# Substitutions in a minibinder against an abalone WSC domain

The target is the WSC domain-containing protein ARB_07867-like from Haliotis rufescens, possibly just one domain of it.

Target sequence: MGCYPDDPNRMLKDFREESDVMTREWCLVKCREGNYTFAGLEHYTHCFCGDSYVESVYPKKAESECNTPCTGNPQQMCGGVWRLSVFICR

Starting binder sequence: YKNIEDLSKKQALEIIYSIRKVGMRRLSIKNYDILMSVFSREELEYYMKHPKELIKKLEEVAKNQ

Modelled complex:
Amino acid sequence: MGCYPDDPNRMLKDFREESDVMTREWCLVKCREGNYTFAGLEHYTHCFCGDSYVESVYPKKAESECNTPCTGNPQQMCGGVWRLSVFICR
Amino acid sequence: YKNIEDLSKKQALEIIYSIRKVGMRRLSIKNYDILMSVFSREELEYYMKHPKELIKKLEEVAKNQ
């Protein structure tokens, strides 16, 4: 889905976990196991899941703002500072 | 958003310890949330590149508590 802003209230509120070896696939599996619609990666190591988000509060940003590589696969971007790399996990 | 001066001594010291032990890239979600609450995006991007400056500021906050 692209790169999205985050804030302290969180775009995706329903699940969170970090991993020292984070990958996009790891987060997608976690969110799919929980039956969530969206997976979001942030800041090298963070995974968030949710069923919905408020589109007017979280408008899409340029992909270049999601520039923190995933610690488990540096070829992938895991969001950025205040930025989520968002995927549909169904 | 809060101010960094609103952090407790315990919170400031825990973040310092975390930065020294695992680095800015591997901060827990909990510690990252605290930093998001007291810094703008631009400030946090700056401190990602200057972790020693963040440690110094947190030490000042902890000393003043």
């Amino acid at each position: 889905m692209g790169c999205y802003p985050d804030d302290p209230n969180r775009m995706l509120k329903d699940f969170r976990e970090e991993s020292d070896v984070m990958t996009r696939e790891w987060c997608l599996v976690k969110c799919r196991e929980g039956n969530y619609t969206f997976a979001g990666l942030e800041h090298y190591t963070h995974c968030f899941c949710g069923d919905s988000y408020v589109e007017s509060v979280y408008p899409k940003k340029a992909e270049s703002e999601c520039n923190t590589p995933c610690t488990g696969n540096p070829q992938q971007m895991c969001g950025g500072v205040w930025r989520l790399s968002v995927f549909i996990c169904r | 958003y809060k101010n960094i001066e609103d952090l407790s001594k315990k919170q400031a010291l825990e973040i310092i310890y975390s930065i020294r032990k695992v680095g800015m890239r591997r901060l827990s979600i909990k510690n990252y949330d605290i930093l998001m609450s007291v810094f703008s995006r631009e400030e946090l991007e700056y401190y990602m590149k200057h972790p020693k400056e963040l440690i110094k500021k947190l030490e000042e906050v902890a000393k003043n508590q």

All structures and effects on binding here are computed predictions, not measurements.

## I29T

Does I29T leave the binder's affinity intact relative to the template, our best design so far and for now the starting sequence?

Prediction: No, affinity drops sharply. In the binder's second helix, I29 rests against target R16, E17, E18, H46 and F48. With threonine, the binder cannot be placed reliably on the target. A smaller, more polar side chain probably covers this patch poorly.

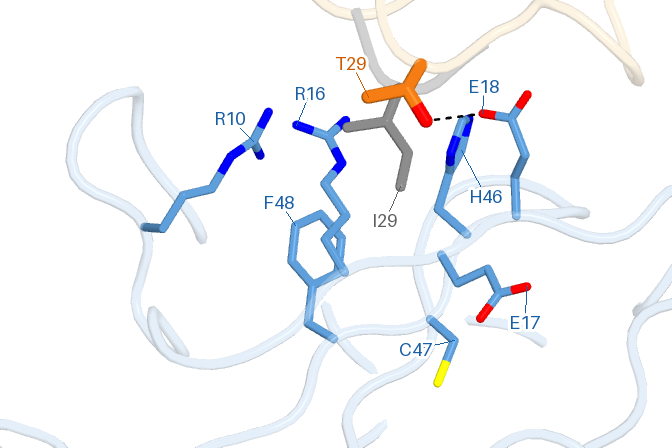
I29T, with the old side chain in gray, the new in orange, and target residues including R16, E18, H46 and F48 in blue. Only one of the repeated predictions is pictured each time, with dashes for its possible hydrogen bonds; the discussion ignores those that don't recur across predictions.

## M48H

Can you tell me whether M48H loses or gains affinity relative to the template?

Prediction: It loses affinity. M48, in the binder's third helix, lies against target H43 and Y44, whereas histidine keeps no stable contact. Methionine's flexible, nonpolar chain seems better able to reach these rings.

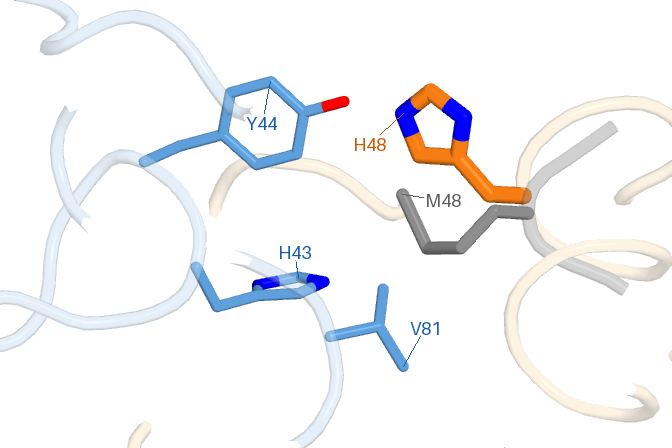
M48H with target H43, Y44 and V81.

## I29Q

True or false: the I29Q variant binds less tightly than the template.

Prediction: True, far less tightly. Glutamine still meets target R16 and E18, adding a backbone hydrogen bond to E18, but gives up E17, H46 and F48. Binder L27 also loses its backbone hydrogen bond to target H46. This suggests that nonpolar packing against the rings helps seat the binder.

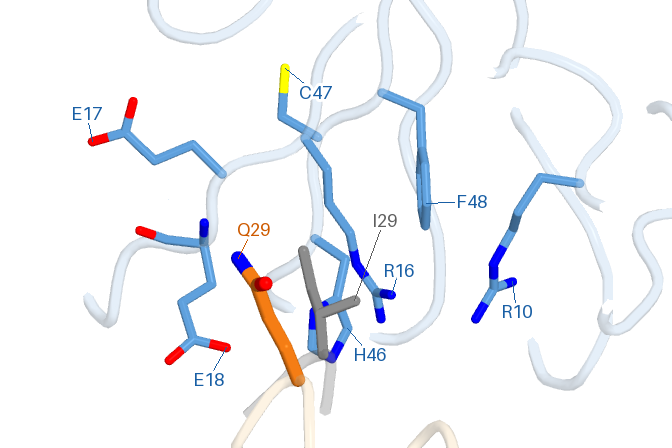
I29Q with target R16, E17, E18, H46 and F48.

## R25F

Does R25F preserve the binder's affinity?

Prediction: No, affinity drops. Both arginine and phenylalanine at this binder loop position lean on target Y44, so the contacts do not explain the loss. Offering one aromatic ring to another is no guarantee of improvement.

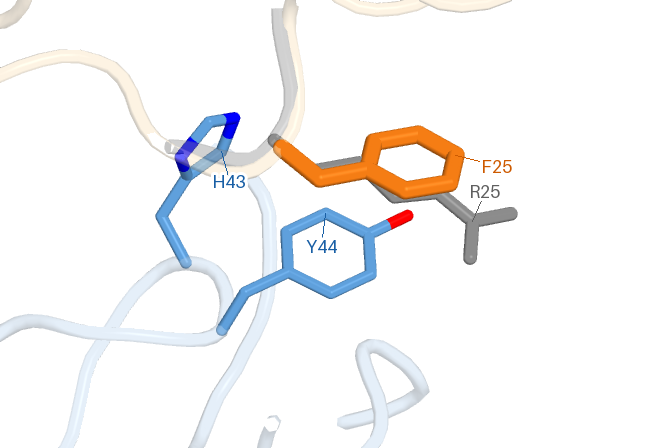
R25F with target H43 and Y44.

## R26L

Would you expect R26L to lose or gain affinity?

Prediction: Neither. This binder loop residue only grazes target D20, T45 and T71, as arginine or as leucine, so its charge seems to matter little here. The template keeps R26.

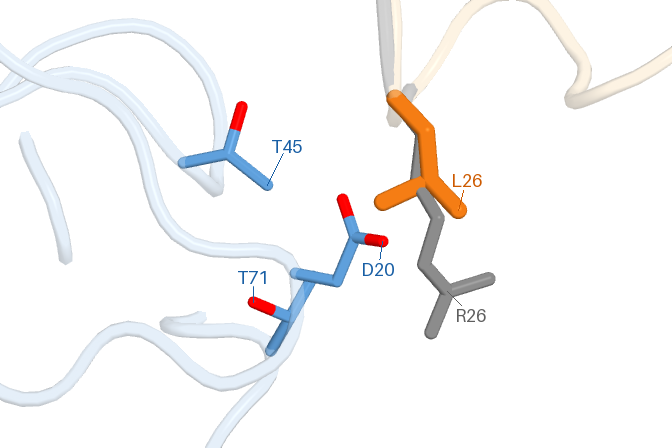
R26L with target D20, T45 and T71.

## R41H

True or false: R41H weakens binding relative to the template.

Prediction: False; binding is roughly equal. R41, in the binder's third helix, forms a salt bridge with target E65, hydrogen-bonds to the V81 backbone and touches W82 and the similarly charged R83. Histidine keeps the hydrogen bond and packs against V81 and W82. Relief from repulsion by R83 may offset the lost salt bridge. The template keeps R41.

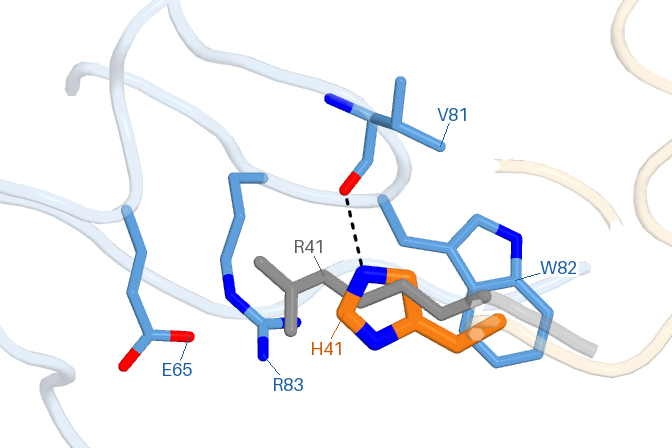
R41H with target E65, V81, W82 and R83.

## R41A

Is affinity intact after R41A?

Prediction: No, it falls steeply. Of arginine's target partners, alanine retains only W82. Since histidine manages without the salt bridge, the likelier cause is the missing hydrogen bond to the target V81 backbone, along with the lost bulk.

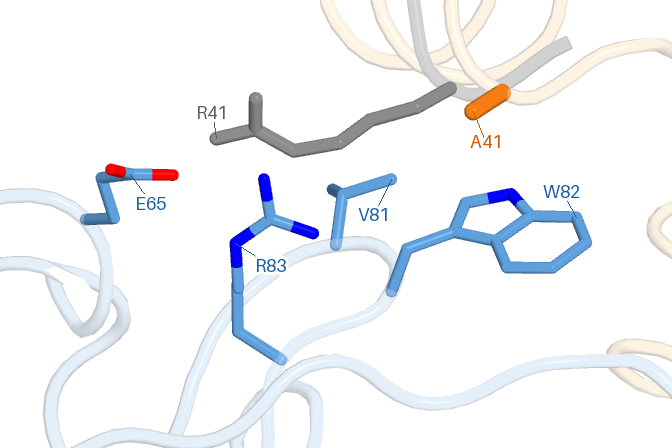
R41A with target E65, V81, W82 and R83.

## I29H

Does the I29H variant lose or gain affinity?

Prediction: It loses a great deal. Isoleucine fits against target R16, E17, E18, H46 and F48, but histidine yields no dependable bound arrangement. A flat, polar ring is probably a poor substitute for an aliphatic chain here.

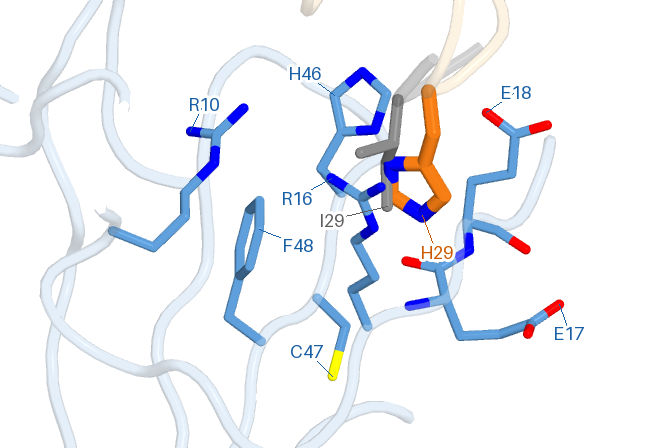
I29H with target R16, E17, E18, H46 and F48.

## M36K

True or false: the M36K variant holds the target less tightly than the template does.

Prediction: True, by a wide margin. M36, in the binder's second helix, nestles against target D7, P8 and W82. With lysine, the binder's placement becomes uncertain. Burying a charge beside proline and tryptophan may cost more than the nearby aspartate can repay.

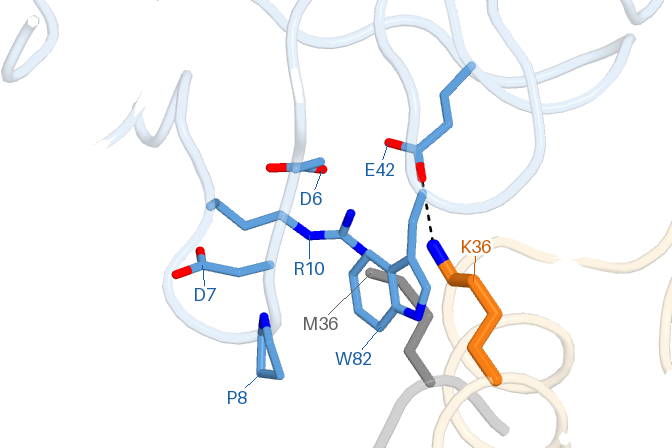
M36K with target D7, P8, R10 and W82.

## M48F

Does M48F leave affinity intact?

Prediction: No, it drops. Phenylalanine keeps methionine's contact with target H43 but trades Y44 for V81. As histidine also falls short, this position may suit a flexible chain better than a rigid ring.

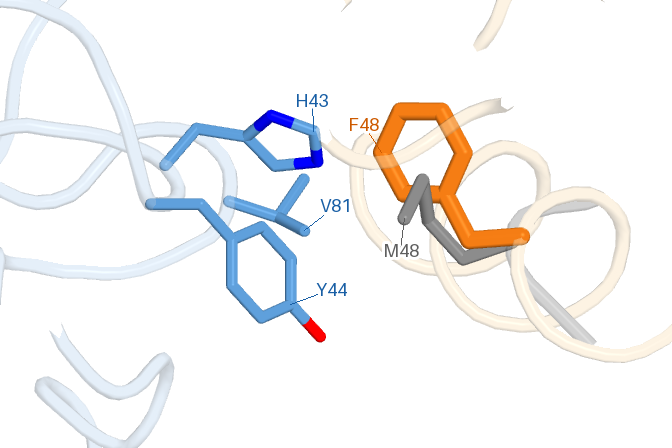
M48F with target H43, Y44 and V81.

## I29L

Which way does affinity move with I29L, down or up?

Prediction: Neither; it stays about level. Leucine preserves the packing against target R16, E17, E18, H46 and F48 and adds a backbone hydrogen bond to E18. Aliphatic character and size apparently matter more than where the chain branches. The template keeps I29.

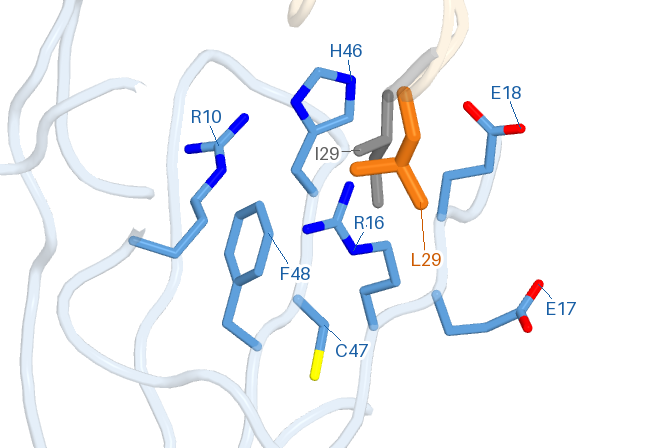
I29L with target R16, E17, E18, H46 and F48.

## M36E

True or false: M36E makes binding weaker.

Prediction: True, much weaker. Methionine's fit against target D7, P8 and W82 gives way to a complex that cannot be modelled with confidence. With both charges faring badly, the site appears to need a nonpolar side chain.

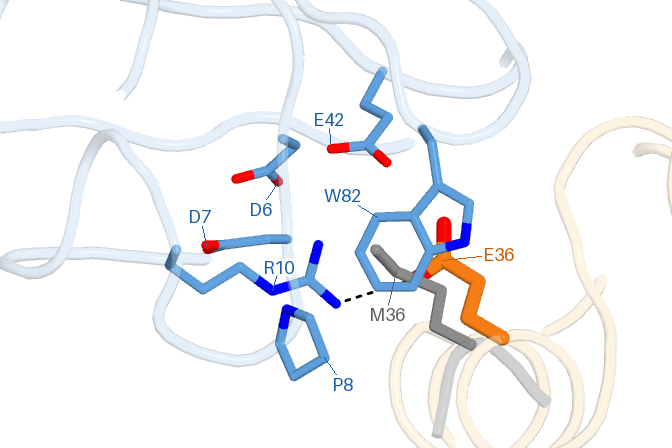
M36E with target D7, P8, R10 and W82.

## L44E

Does the binder keep its affinity with L44E?

Prediction: Yes, affinity is essentially intact. L44, in the binder's third helix, touches target V81. Glutamate does too, and also hydrogen-bonds to target W82, which may compensate for bringing a charge to the interface. The template keeps L44.

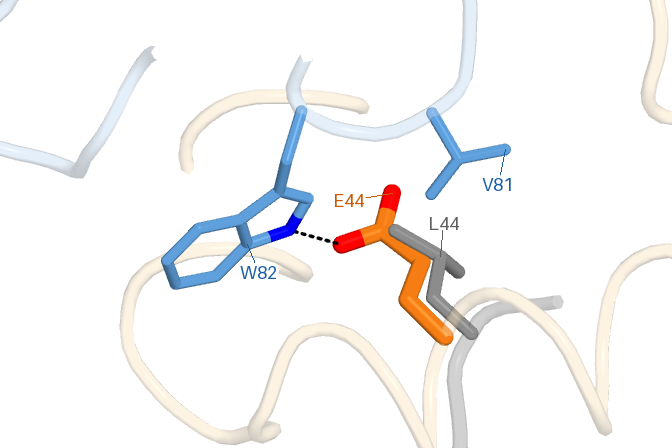
L44E with target V81 and W82.

## R41I

Can you say whether R41I loses or gains affinity?

Prediction: It loses heavily. Like alanine, isoleucine meets only target W82, giving up E65, V81 and R83, and binder M36 also parts from target D7 and P8. Nonpolar bulk seems unable to replace a side chain that can donate a hydrogen bond.

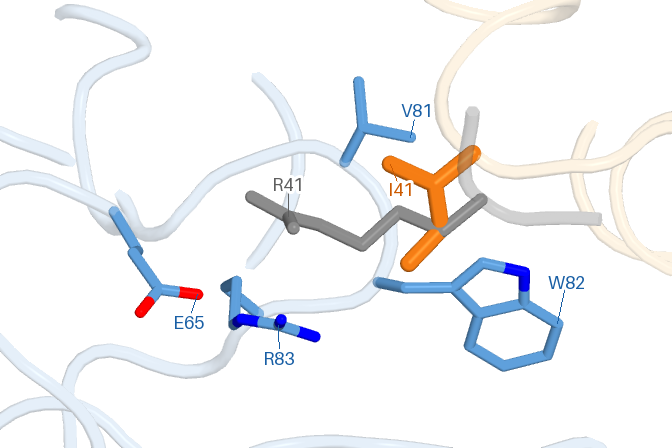
R41I with target E65, V81, W82 and R83.

## D33Y

True or false: the D33Y variant binds less tightly than the template.

Prediction: True, it binds less tightly. D33, in the binder's second helix, forms salt bridges with target R10 and R16. Tyrosine instead lies against target P8, which binder M36 no longer touches. That packing is probably a poor exchange for pairing with the arginines.

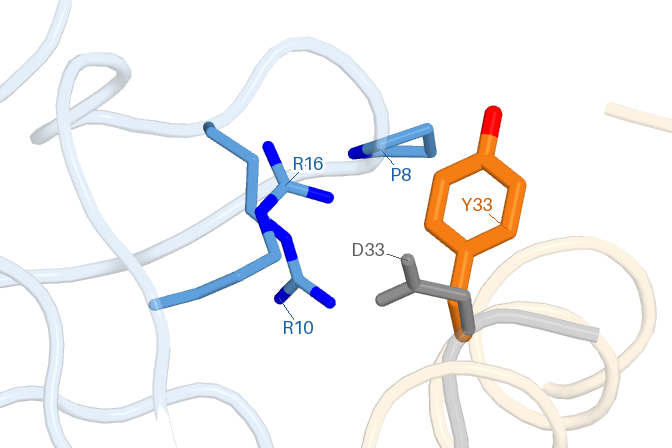
D33Y with target P8, R10 and R16.

## Y1H

Does Y1H leave affinity unchanged?

Prediction: No, affinity actually increases. Y1, in the loop at the binder's N-terminus, has no lasting contact with the target, and histidine only brushes target W82. So faint a contact hardly explains the gain. This variant becomes the template.

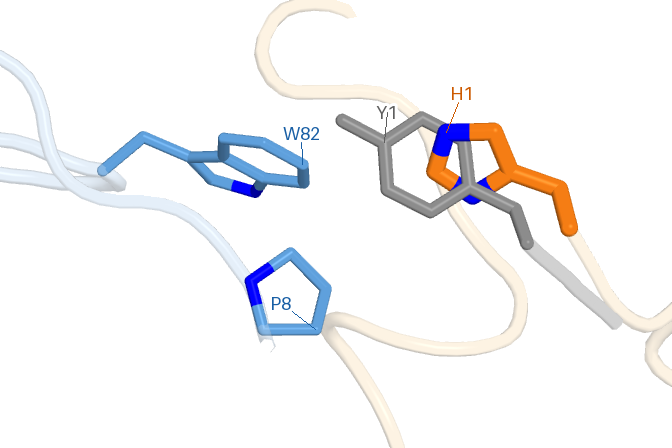
Y1H with target P8 and W82.

## Y32T

Does Y32T lose or gain affinity relative to the new template?

Prediction: It loses a great deal. From the binder's second helix, Y32 hydrogen-bonds to target E42 and the W82 backbone while packing against E42, H43 and H46. Threonine keeps only the histidine contacts, probably because it is too short to put its hydroxyl where tyrosine does. Other contacts shift as well, and binder D33 loses its salt bridge to target R16.

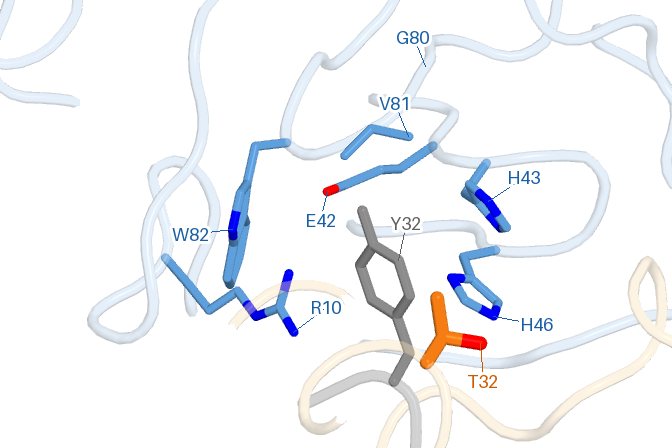
Y32T with target E42, H43, H46 and W82.

## F39I

True or false: the F39I variant binds less tightly than the template.

Prediction: False; it binds more tightly. F39, in a binder loop, only skims target W82, and isoleucine makes no persistent contact, so the effect is probably indirect. Binder M24 gains a backbone hydrogen bond to target H43, and binder R26 and Y32 gain packing against target D20 and W82, respectively. Meanwhile, binder D33 releases target R16, and binder M36 leaves target D7. The smaller side chain may let the binder settle differently. F39I joins Y1H in the template.

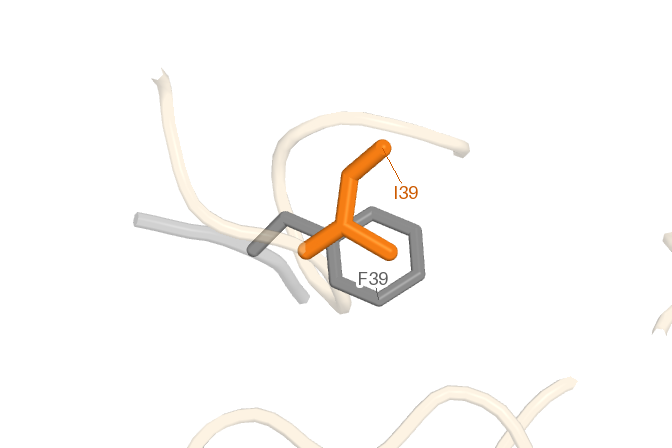
F39I, with no target residue close enough to be drawn.

## D33K

Does D33K leave the template's affinity intact?

Prediction: No, it drops sharply. Binder D33 still pairs with target R10 in this template, and with lysine no reliable complex emerges. Reversing the charge likely turns attraction into repulsion.

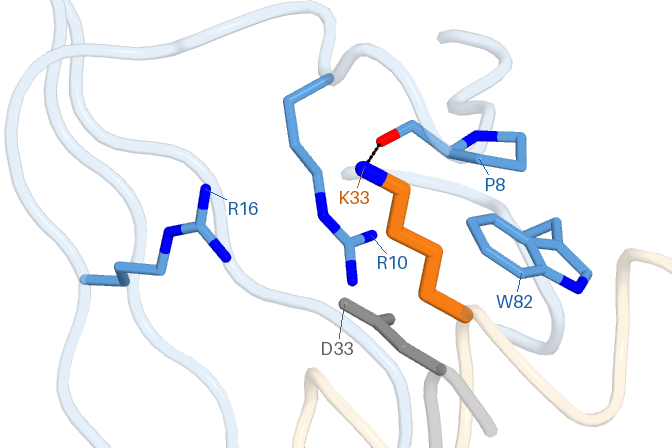
D33K with target P8, R10, R16 and W82.

## The resulting design and what the target wants

The best design carries Y1H and F39I. Its interface is modelled with confidence, and it is predicted to bind far better than the starting binder.

Final binder sequence: HKNIEDLSKKQALEIIYSIRKVGMRRLSIKNYDILMSVISREELEYYMKHPKELIKKLEEVAKNQ

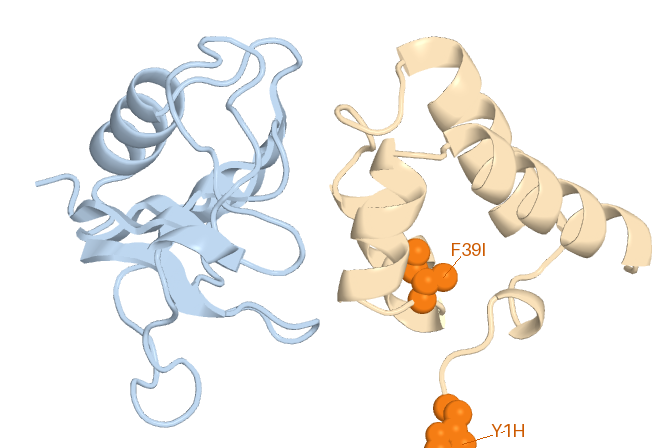
The final complex, with the target in pale blue, the binder in pale orange, and the side chains changed by Y1H and F39I as orange spheres.

The predictions favor an interface centered on the binder's second helix. Position 29 suits isoleucine or leucine against the target patch around H46 and F48. Position 32 suits tyrosine, which reaches target E42 and the W82 backbone. Position 33 suits aspartate facing target R10, and position 36 a nonpolar methionine against target W82.

In the binder's third helix, they favor methionine at 48, against target H43 and Y44, and arginine or histidine at 41, beside target V81 and W82. Hydrogen bonding may not be the whole story at 41, since the final R41 packs there without its earlier hydrogen bond or salt bridge. The binder loop from 24 to 27 adds backbone hydrogen bonds to target H43, T45 and H46. Binder positions 26 and 44 tolerate the substitutions tried on the starting design, and the predicted gains come from 1 and 39, at the margins of the interface.

The predictions argue against polar side chains at binder position 29, shortening 32 to threonine, removing or reversing the charge at 33, either charge at 36, alanine or isoleucine at 41, and the aromatic replacements tried at 25 and 48.